Mutating a nanobody against a bacterial ribonuclease P protein

The starting design is a 126-residue nanobody, modeled with all three of its binding loops against the protein component of bacterial ribonuclease P. Structures and binding outcomes here are computed, and none has been tested by experiment.

Target sequence: MNPLKGNKKIDFLFEKGVRFSSEFVRCVFLKQETDELFYVVSVPKKSFPRAVDRNKIKRRLREILRKNDGVFKKNGFGWYMIIYTHSSFVDFDLLDKDVCSLFKK

Starting nanobody: QVQLVESGGGPVEAGGSLRLSCAASGRTFSNMPLAWFRQAPGKEREFLSVLDLFDGSTSIADSVKGRFTMSRDPAKITVYLQMNGLKPEDTAVYYCAASRNWRSGGAPRPEDYDDWGQGTQVTVSS

In silico complex, binder last:
Amino acid sequence: MNPLKGNKKIDFLFEKGVRFSSEFVRCVFLKQETDELFYVVSVPKKSFPRAVDRNKIKRRLREILRKNDGVFKKNGFGWYMIIYTHSSFVDFDLLDKDVCSLFKK
Amino acid sequence: QVQLVESGGGPVEAGGSLRLSCAASGRTFSNMPLAWFRQAPGKEREFLSVLDLFDGSTSIADSVKGRFTMSRDPAKITVYLQMNGLKPEDTAVYYCAASRNWRSGGAPRPEDYDDWGQGTQVTVSS
């Protein structure tokens, strides 16, 4: 998966994307005519005022996204935003399982 | 597991109003969708509304738009269904439902919801 770059692309994704939710994260997806996966991760300042805490969660989310691109390929190619919606840290394995559950239905 | 308890049902005259409550407890989380359904005798469960706890946005079924509104208490995991202009055809058991996983813009189907309350009876007399 590749980093999604550009504030205009990120804003458009947030406005137009289909939303999926699980216990710890929200995903916004916008299908694109591509064979690639692009991502951006977000951790709200309201829940985590300190940048070190937000960066820790972002690094874990990026690792989870890299190891599970097959789950995202099955859902579709294009642009993905992953938003951390929980108010505290969770174990890596729980977060990994939760992210992998996003598209089950 | 999420436990859901509906309240506020009862008998009401046509044209009247009721406010239903759904209190959620147990393993709740900030982006859990909470929905209202109803089931009239001999009919299937009908979607009425859903509220996204994360951003507070709501959707409401066309059949009740303008008469029913959904809201929340931000201090509690509690949602409300305000029902105005009640008609005899609104007589039903009203259910609150929650889902662990949710997709925006999807069909509002009962099978997409994981946890259900026991329901509260609303009876509208003419």

Residues are numbered sequentially along each chain, without an antibody numbering scheme. The binder's CDR3 runs along the target strand from V18 to S21 and reaches target S101 and K105. CDR1 meets the target loops bearing S22, E23 and T85, while CDR2 offers D52 and D55 to target R26. Each candidate is made from, and compared with, the best design so far, called the parent sequence.

The first candidate combines R27K, N31R and F54R. In CDR1, R27 forms a salt bridge with target E23, and N31 hydrogen-bonds to target T85 and the backbone of S22 and V25. In CDR2, F54 rests on target R26 and T85. According to the prediction, these mutations make the binder much worse at holding the target. No reliable pose emerges; two new arginines near target R26 may be repelled.

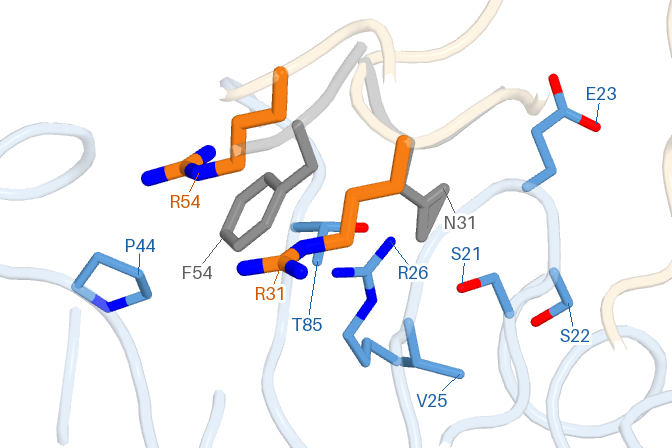
N31R and F54R, overlaid on the parent's pose near target S22, R26 and T85, with old side chains gray, new ones orange and target residues blue. Each close-up shows one of several predicted models, with close polar atoms joined by dashes; some don't hold up in repeat predictions, and the text doesn't count them.

R103I and S104Y alter CDR3, where R103 lies against target V18 and F20, and S104 pairs backbones with target R19. The predicted bottom line is poorer binding. The model cannot place this variant with confidence, so neither mutation can be singled out.

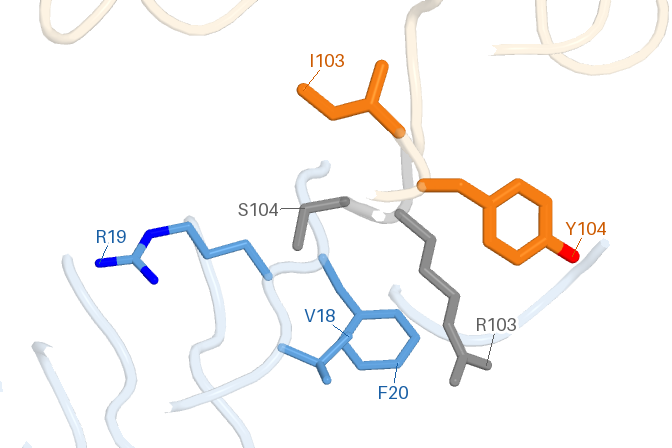
R103I and S104Y beside target V18, R19 and F20.

N31G removes the side chain that bonds to the target's S22, V25 and T85. The computed outcome is no real change in binding, and the parent sequence stays. Glycine only grazes target S21 and R26, which suggests that the asparagine's hydrogen bonds are dispensable here, perhaps because they merely replace bonds to water.

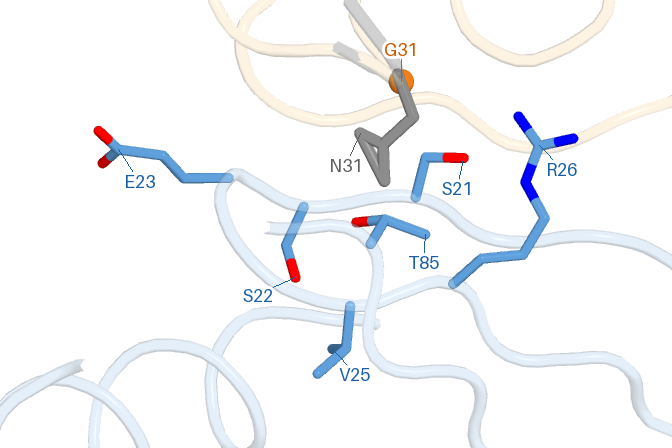
N31G near target S21, S22, V25, R26 and T85.

F29V, N31H and R100Q come next. F29 leans on target S22 and E23, N31 has its hydrogen bonds, and R100 in CDR3 brushes target S21 through E23. In this variant, the binder's predicted hold is much weaker. Its placement is uncertain, leaving no contacts to explain the loss.

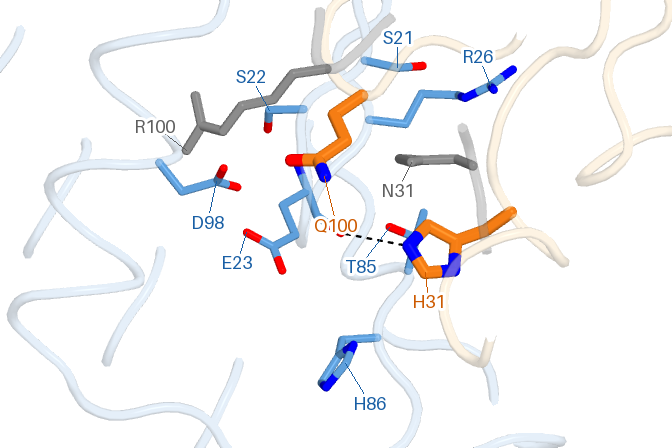
N31H and R100Q near target S21, S22, E23 and T85.

S104K replaces the serine that pairs with and packs against target R19. According to the prediction, it makes the binder better at holding the target, and it enters the parent sequence. Lysine keeps the backbone pairing and packing, and the backbone of binder N101 gains a hydrogen bond to target K105. That bond may help, though the contacts explain the gain poorly: the new positive charge lies near target R26.

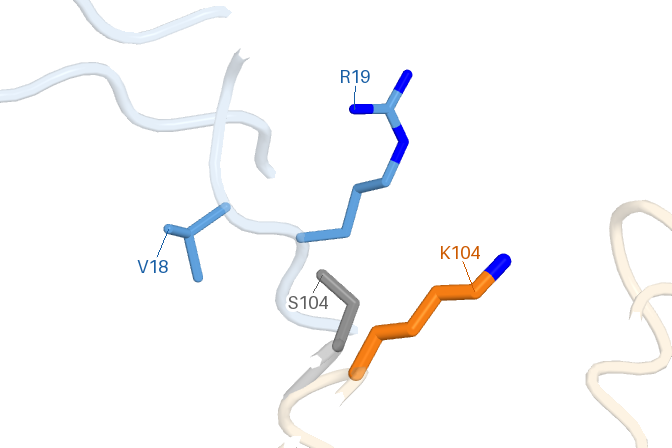
S104K beside target V18 and R19.

The next candidate carries S30N, N31Y and K104E. S30 bonds to the backbone of target T85, N31 to the target's S22, V25 and T85, and K104 lies along target R19. The net result is predicted to be poorer binding. N30 keeps its bond and E104 forms a salt bridge with R19, but Y31 only packs on T85, and binder R103 leaves target V18. The new charge pair evidently does not offset the other changes.

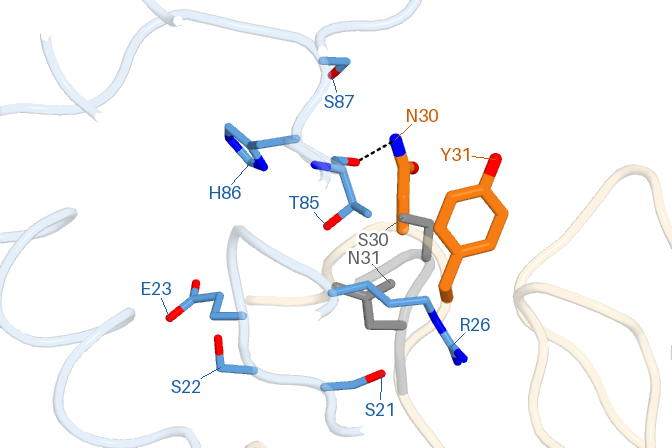
N31Y and S30N near target S22, R26 and T85.

R100K, N101L and D114P all fall in CDR3. R100 makes only glancing contacts, N101 bonds to target S101 and K105, and D114 forms a salt bridge with K105. The computed outcome is a loss of binding. The binder shifts: K100 pairs backbones with target S21, L101 meets target V18 and F20, and W102 trades S21 for R19. P114 has no lasting contact, and the lost bonds to K105 may outweigh the new packing.

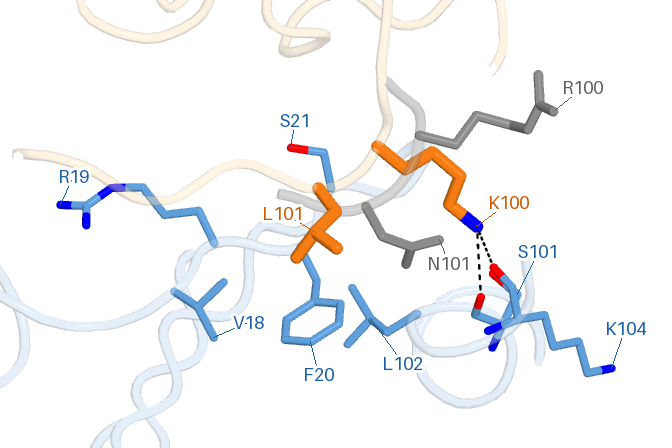
R100K and N101L near target V18, F20 and S21, with the parent overlaid on the new pose.

N31L, D52N and W102F touch all three loops. N31 hydrogen-bonds around target S22 and T85, D52 forms a salt bridge with target R26, and W102 pairs backbones with target S21. This variant's modeled hold is much weaker, and no dependable pose is found. Removing the charge that faces R26 is one plausible cause.

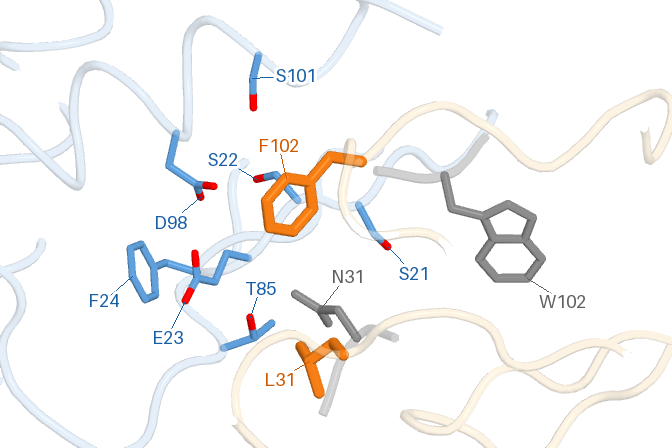
N31L and W102F overlaid on the parent's pose near target S21, S22 and T85.

D52N and F54Y change two CDR2 residues that meet target R26, one by charge and one by packing. According to the prediction, they make the binder far worse at holding the target. The model settles on no clear arrangement. Both D52N variants fare badly, consistent with a need for the acid, although neither isolates it.

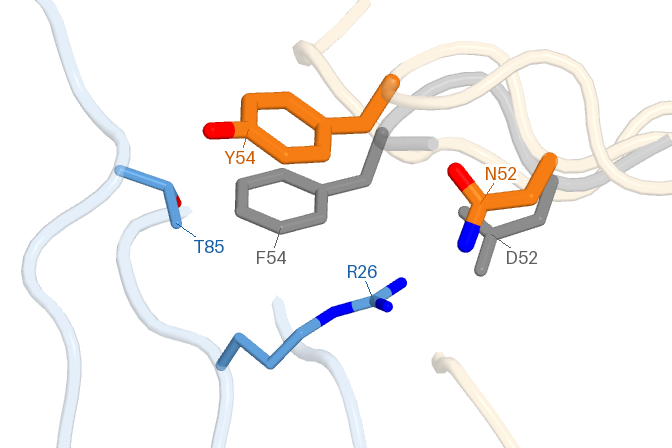
F54Y and D52N overlaid on the parent's pose beside target R26 and T85.

F29L and S99R replace a ring resting on target E23 and a CDR3 serine bonded to target K105. On balance, predicted binding is unaffected, and the parent sequence is retained. Neither new residue keeps a steady contact. The binder shifts and loses bonds to target T85 and S101, perhaps compensated as its T28 settles on target S22 and E23.

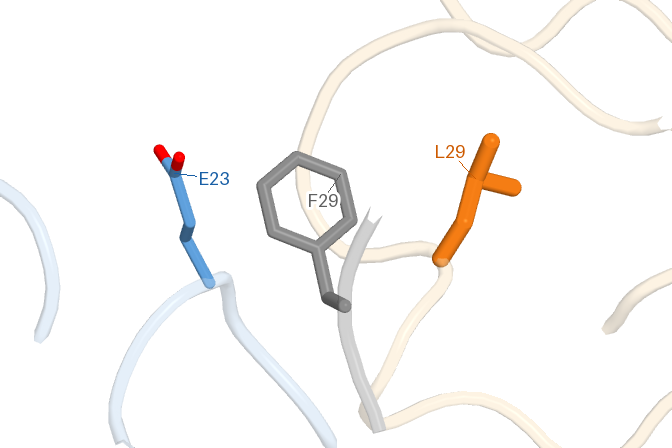
F29L beside target E23.

F29Q and D112F alter that same ring at target E23 and a CDR3 residue whose backbone bonds to target K105. The computed outcome is a large loss of binding. Without a trustworthy pose the cause is unclear, though D112F removes an acid near a lysine.

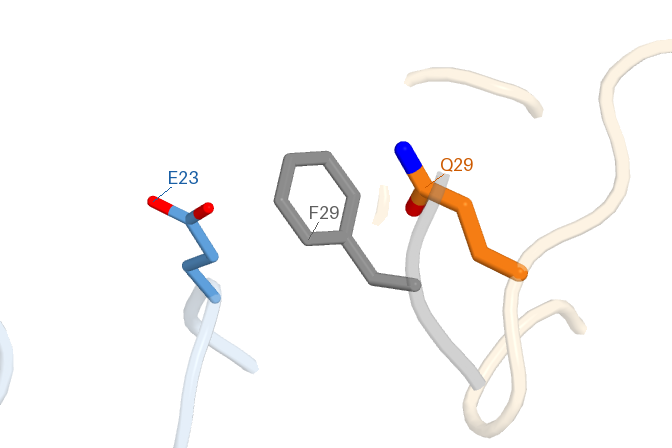
F29Q beside target E23.

N31A and W102F shrink the asparagine at target S22 and T85 and the tryptophan paired with target S21. In this variant, the predicted hold is much weaker, with no convincing pose. Because glycine is tolerated at 31, suspicion falls on W102F, but alanine is never tested alone.

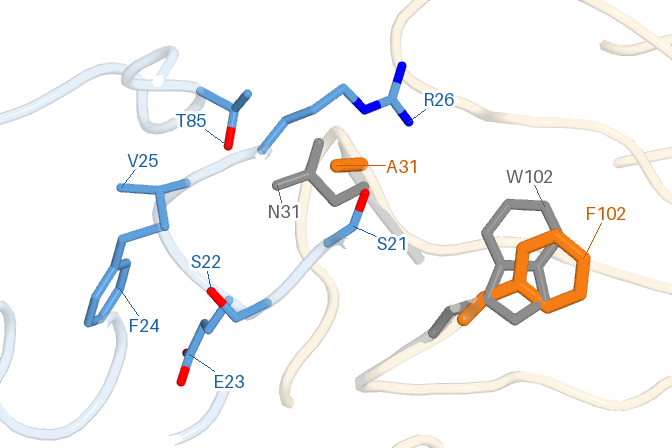
N31A and W102F near target S21, S22, R26 and T85.

R27Y, N31W and R103Q replace the partner of target E23, the asparagine beside target T85, and the arginine lying on target V18 and F20. According to the prediction, the binder becomes much worse at holding the target. Its position is unresolved; a lost salt bridge or crowding by tryptophan could each contribute.

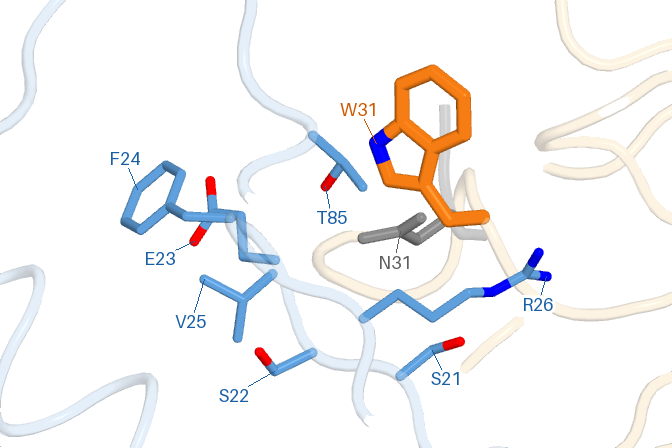
N31W near target S21, S22, R26 and T85.

S30G and K104E change the serine bonded to target T85 and the lysine along target R19. The predicted bottom line is poorer binding. G30 loses contact, and binder N101 loses its backbone bond to target K105. E104 again forms a salt bridge with R19, so an attractive charge pair is no guarantee, although both K104E variants also alter position 30.

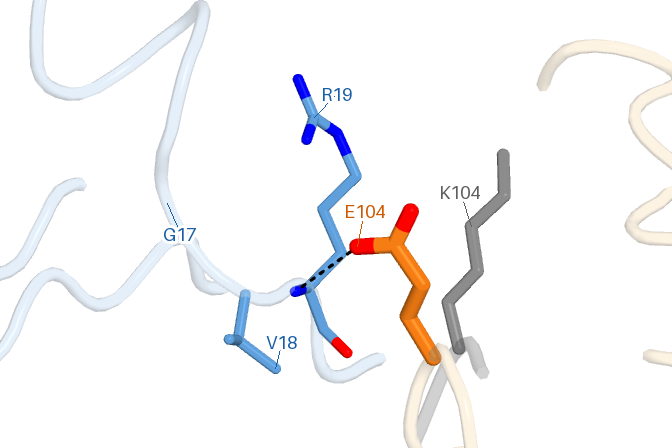
K104E beside target G17, V18 and R19.

S30R and F54L change that serine at target T85 and the ring on target R26 and T85. The computed outcome is a gain in binding, and both join the parent sequence. R30 reaches farther, bonding to target S47 and packing on S87, while L54 stays against R26. The added reach may help, but the two mutations are not separated.

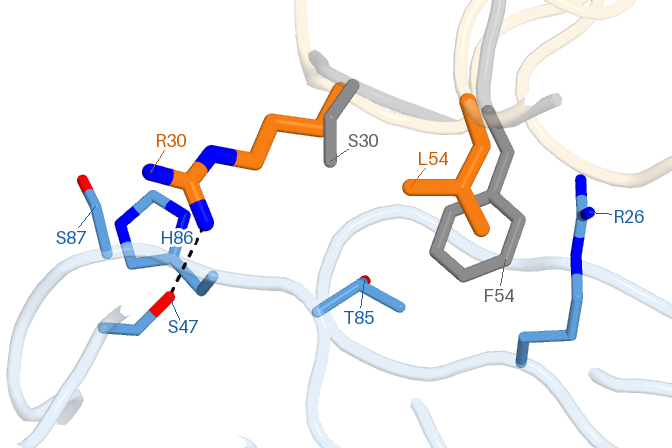
S30R and F54L near target R26, S47, T85 and S87.

N101Q lengthens the side chain that hydrogen-bonds to target S101. In this variant, the binder's predicted hold is much weaker. Q101 moves onto target V18 and F20 and the binder shifts, breaking the bridge from R27 to target E23 and the contacts of R30. With this CDR1, the new CDR3 position seems to cost more than it gains.

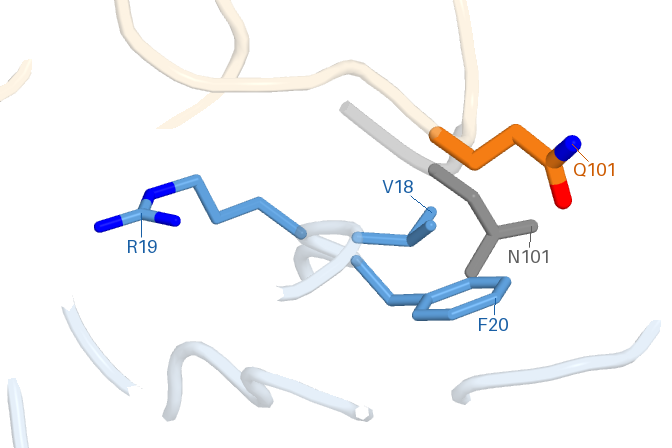
N101Q near target V18, R19 and F20, with the parent overlaid on the new pose.

L34M changes a CDR1 residue with no persistent target contact. According to the prediction, it makes the binder far worse at holding the target, and no credible pose remains. The contacts offer no explanation; the leucine may support the loop from within.

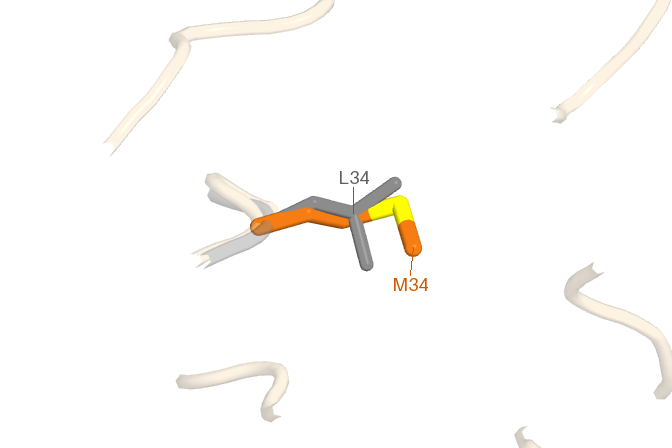
L34M overlaid on the parent's pose, with no target residue near enough to draw.

F29V, P33I and N101Q are now combined. F29 rests on target E23, P33 in CDR1 has no regular contact, and N101 bonds to target S101. The net result is greatly improved predicted binding, and all three enter the parent sequence. The binder shifts and Q101 again meets target V18 and F20. R30 loses its contacts, but this time R27 keeps its salt bridge and T28 packs on target S22 and E23. Neither V29 nor I33 steadily touches the target. Since N101Q alone is harmful, one or both may let CDR1 adapt to the shifted pose.

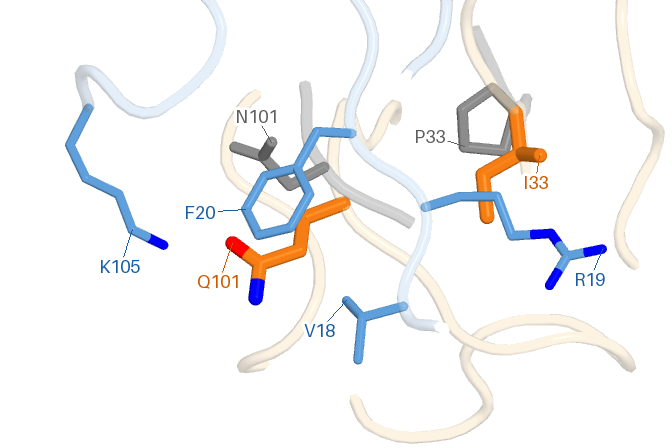
N101Q and P33I near target V18, F20 and K105, with the parent overlaid on the new pose.

R100M replaces an arginine that now pairs backbones with target S21 and bonds to the backbone of target S21 and K104. The computed outcome is a large loss of binding. Methionine keeps the pairing but lacks the side-chain donors for those other bonds, a likely cause. Binder W102 and K104 also lose packing on target S21 and E15, respectively.

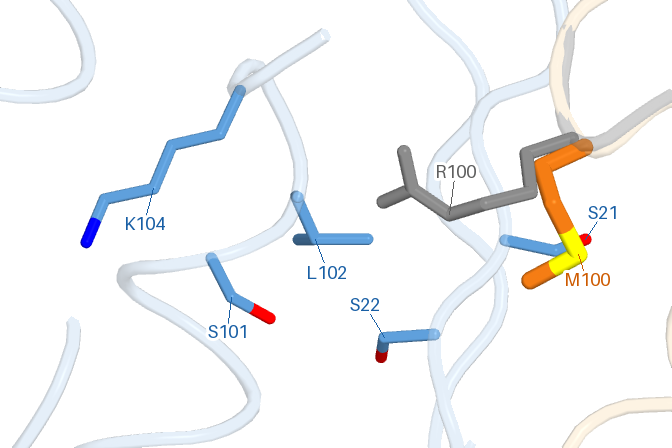
R100M near target S21, S22 and K104.

The best design carries F29V, S30R, P33I, F54L, N101Q and S104K. It has a confidently modeled interface and is predicted to bind far better than the start.

Final nanobody: QVQLVESGGGPVEAGGSLRLSCAASGRTVRNMILAWFRQAPGKEREFLSVLDLLDGSTSIADSVKGRFTMSRDPAKITVYLQMNGLKPEDTAVYYCAASRQWRKGGAPRPEDYDDWGQGTQVTVSS

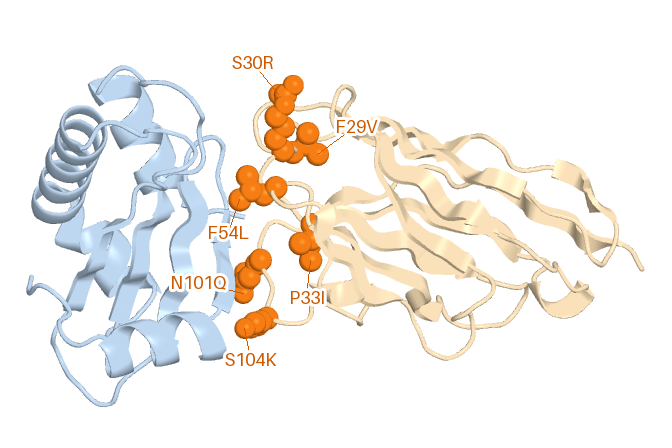
The final complex, with the target pale blue, the binder pale orange and the mutated side chains as orange spheres.

The predictions favor a binder whose CDR3 pairs with the target strand, position 100 with S21 and position 102 with R19. In that pose, they favor arginine at 100 to bond to the target backbone, glutamine at 101 over target V18 and F20, and tryptophan at 102 against target R19, S21 and R26. Binder R103 covers target V18, and binder K104 forms a salt bridge with target E15. In the other loops, R27 and T28 engage target E23, while the acid D52 and the nonpolar L54 meet target R26. N31 bonds widely around target S22 and T85, although glycine serves equally well in the starting design.

The predictions argue against methionine at 34 or 100 and, less directly, against bulky residues at 31, neutralizing D52, shrinking W102 or placing an acid at 104. They favor glutamine at 101 only in company with the CDR1 mutations, so a residue should be judged together with the loops that position it.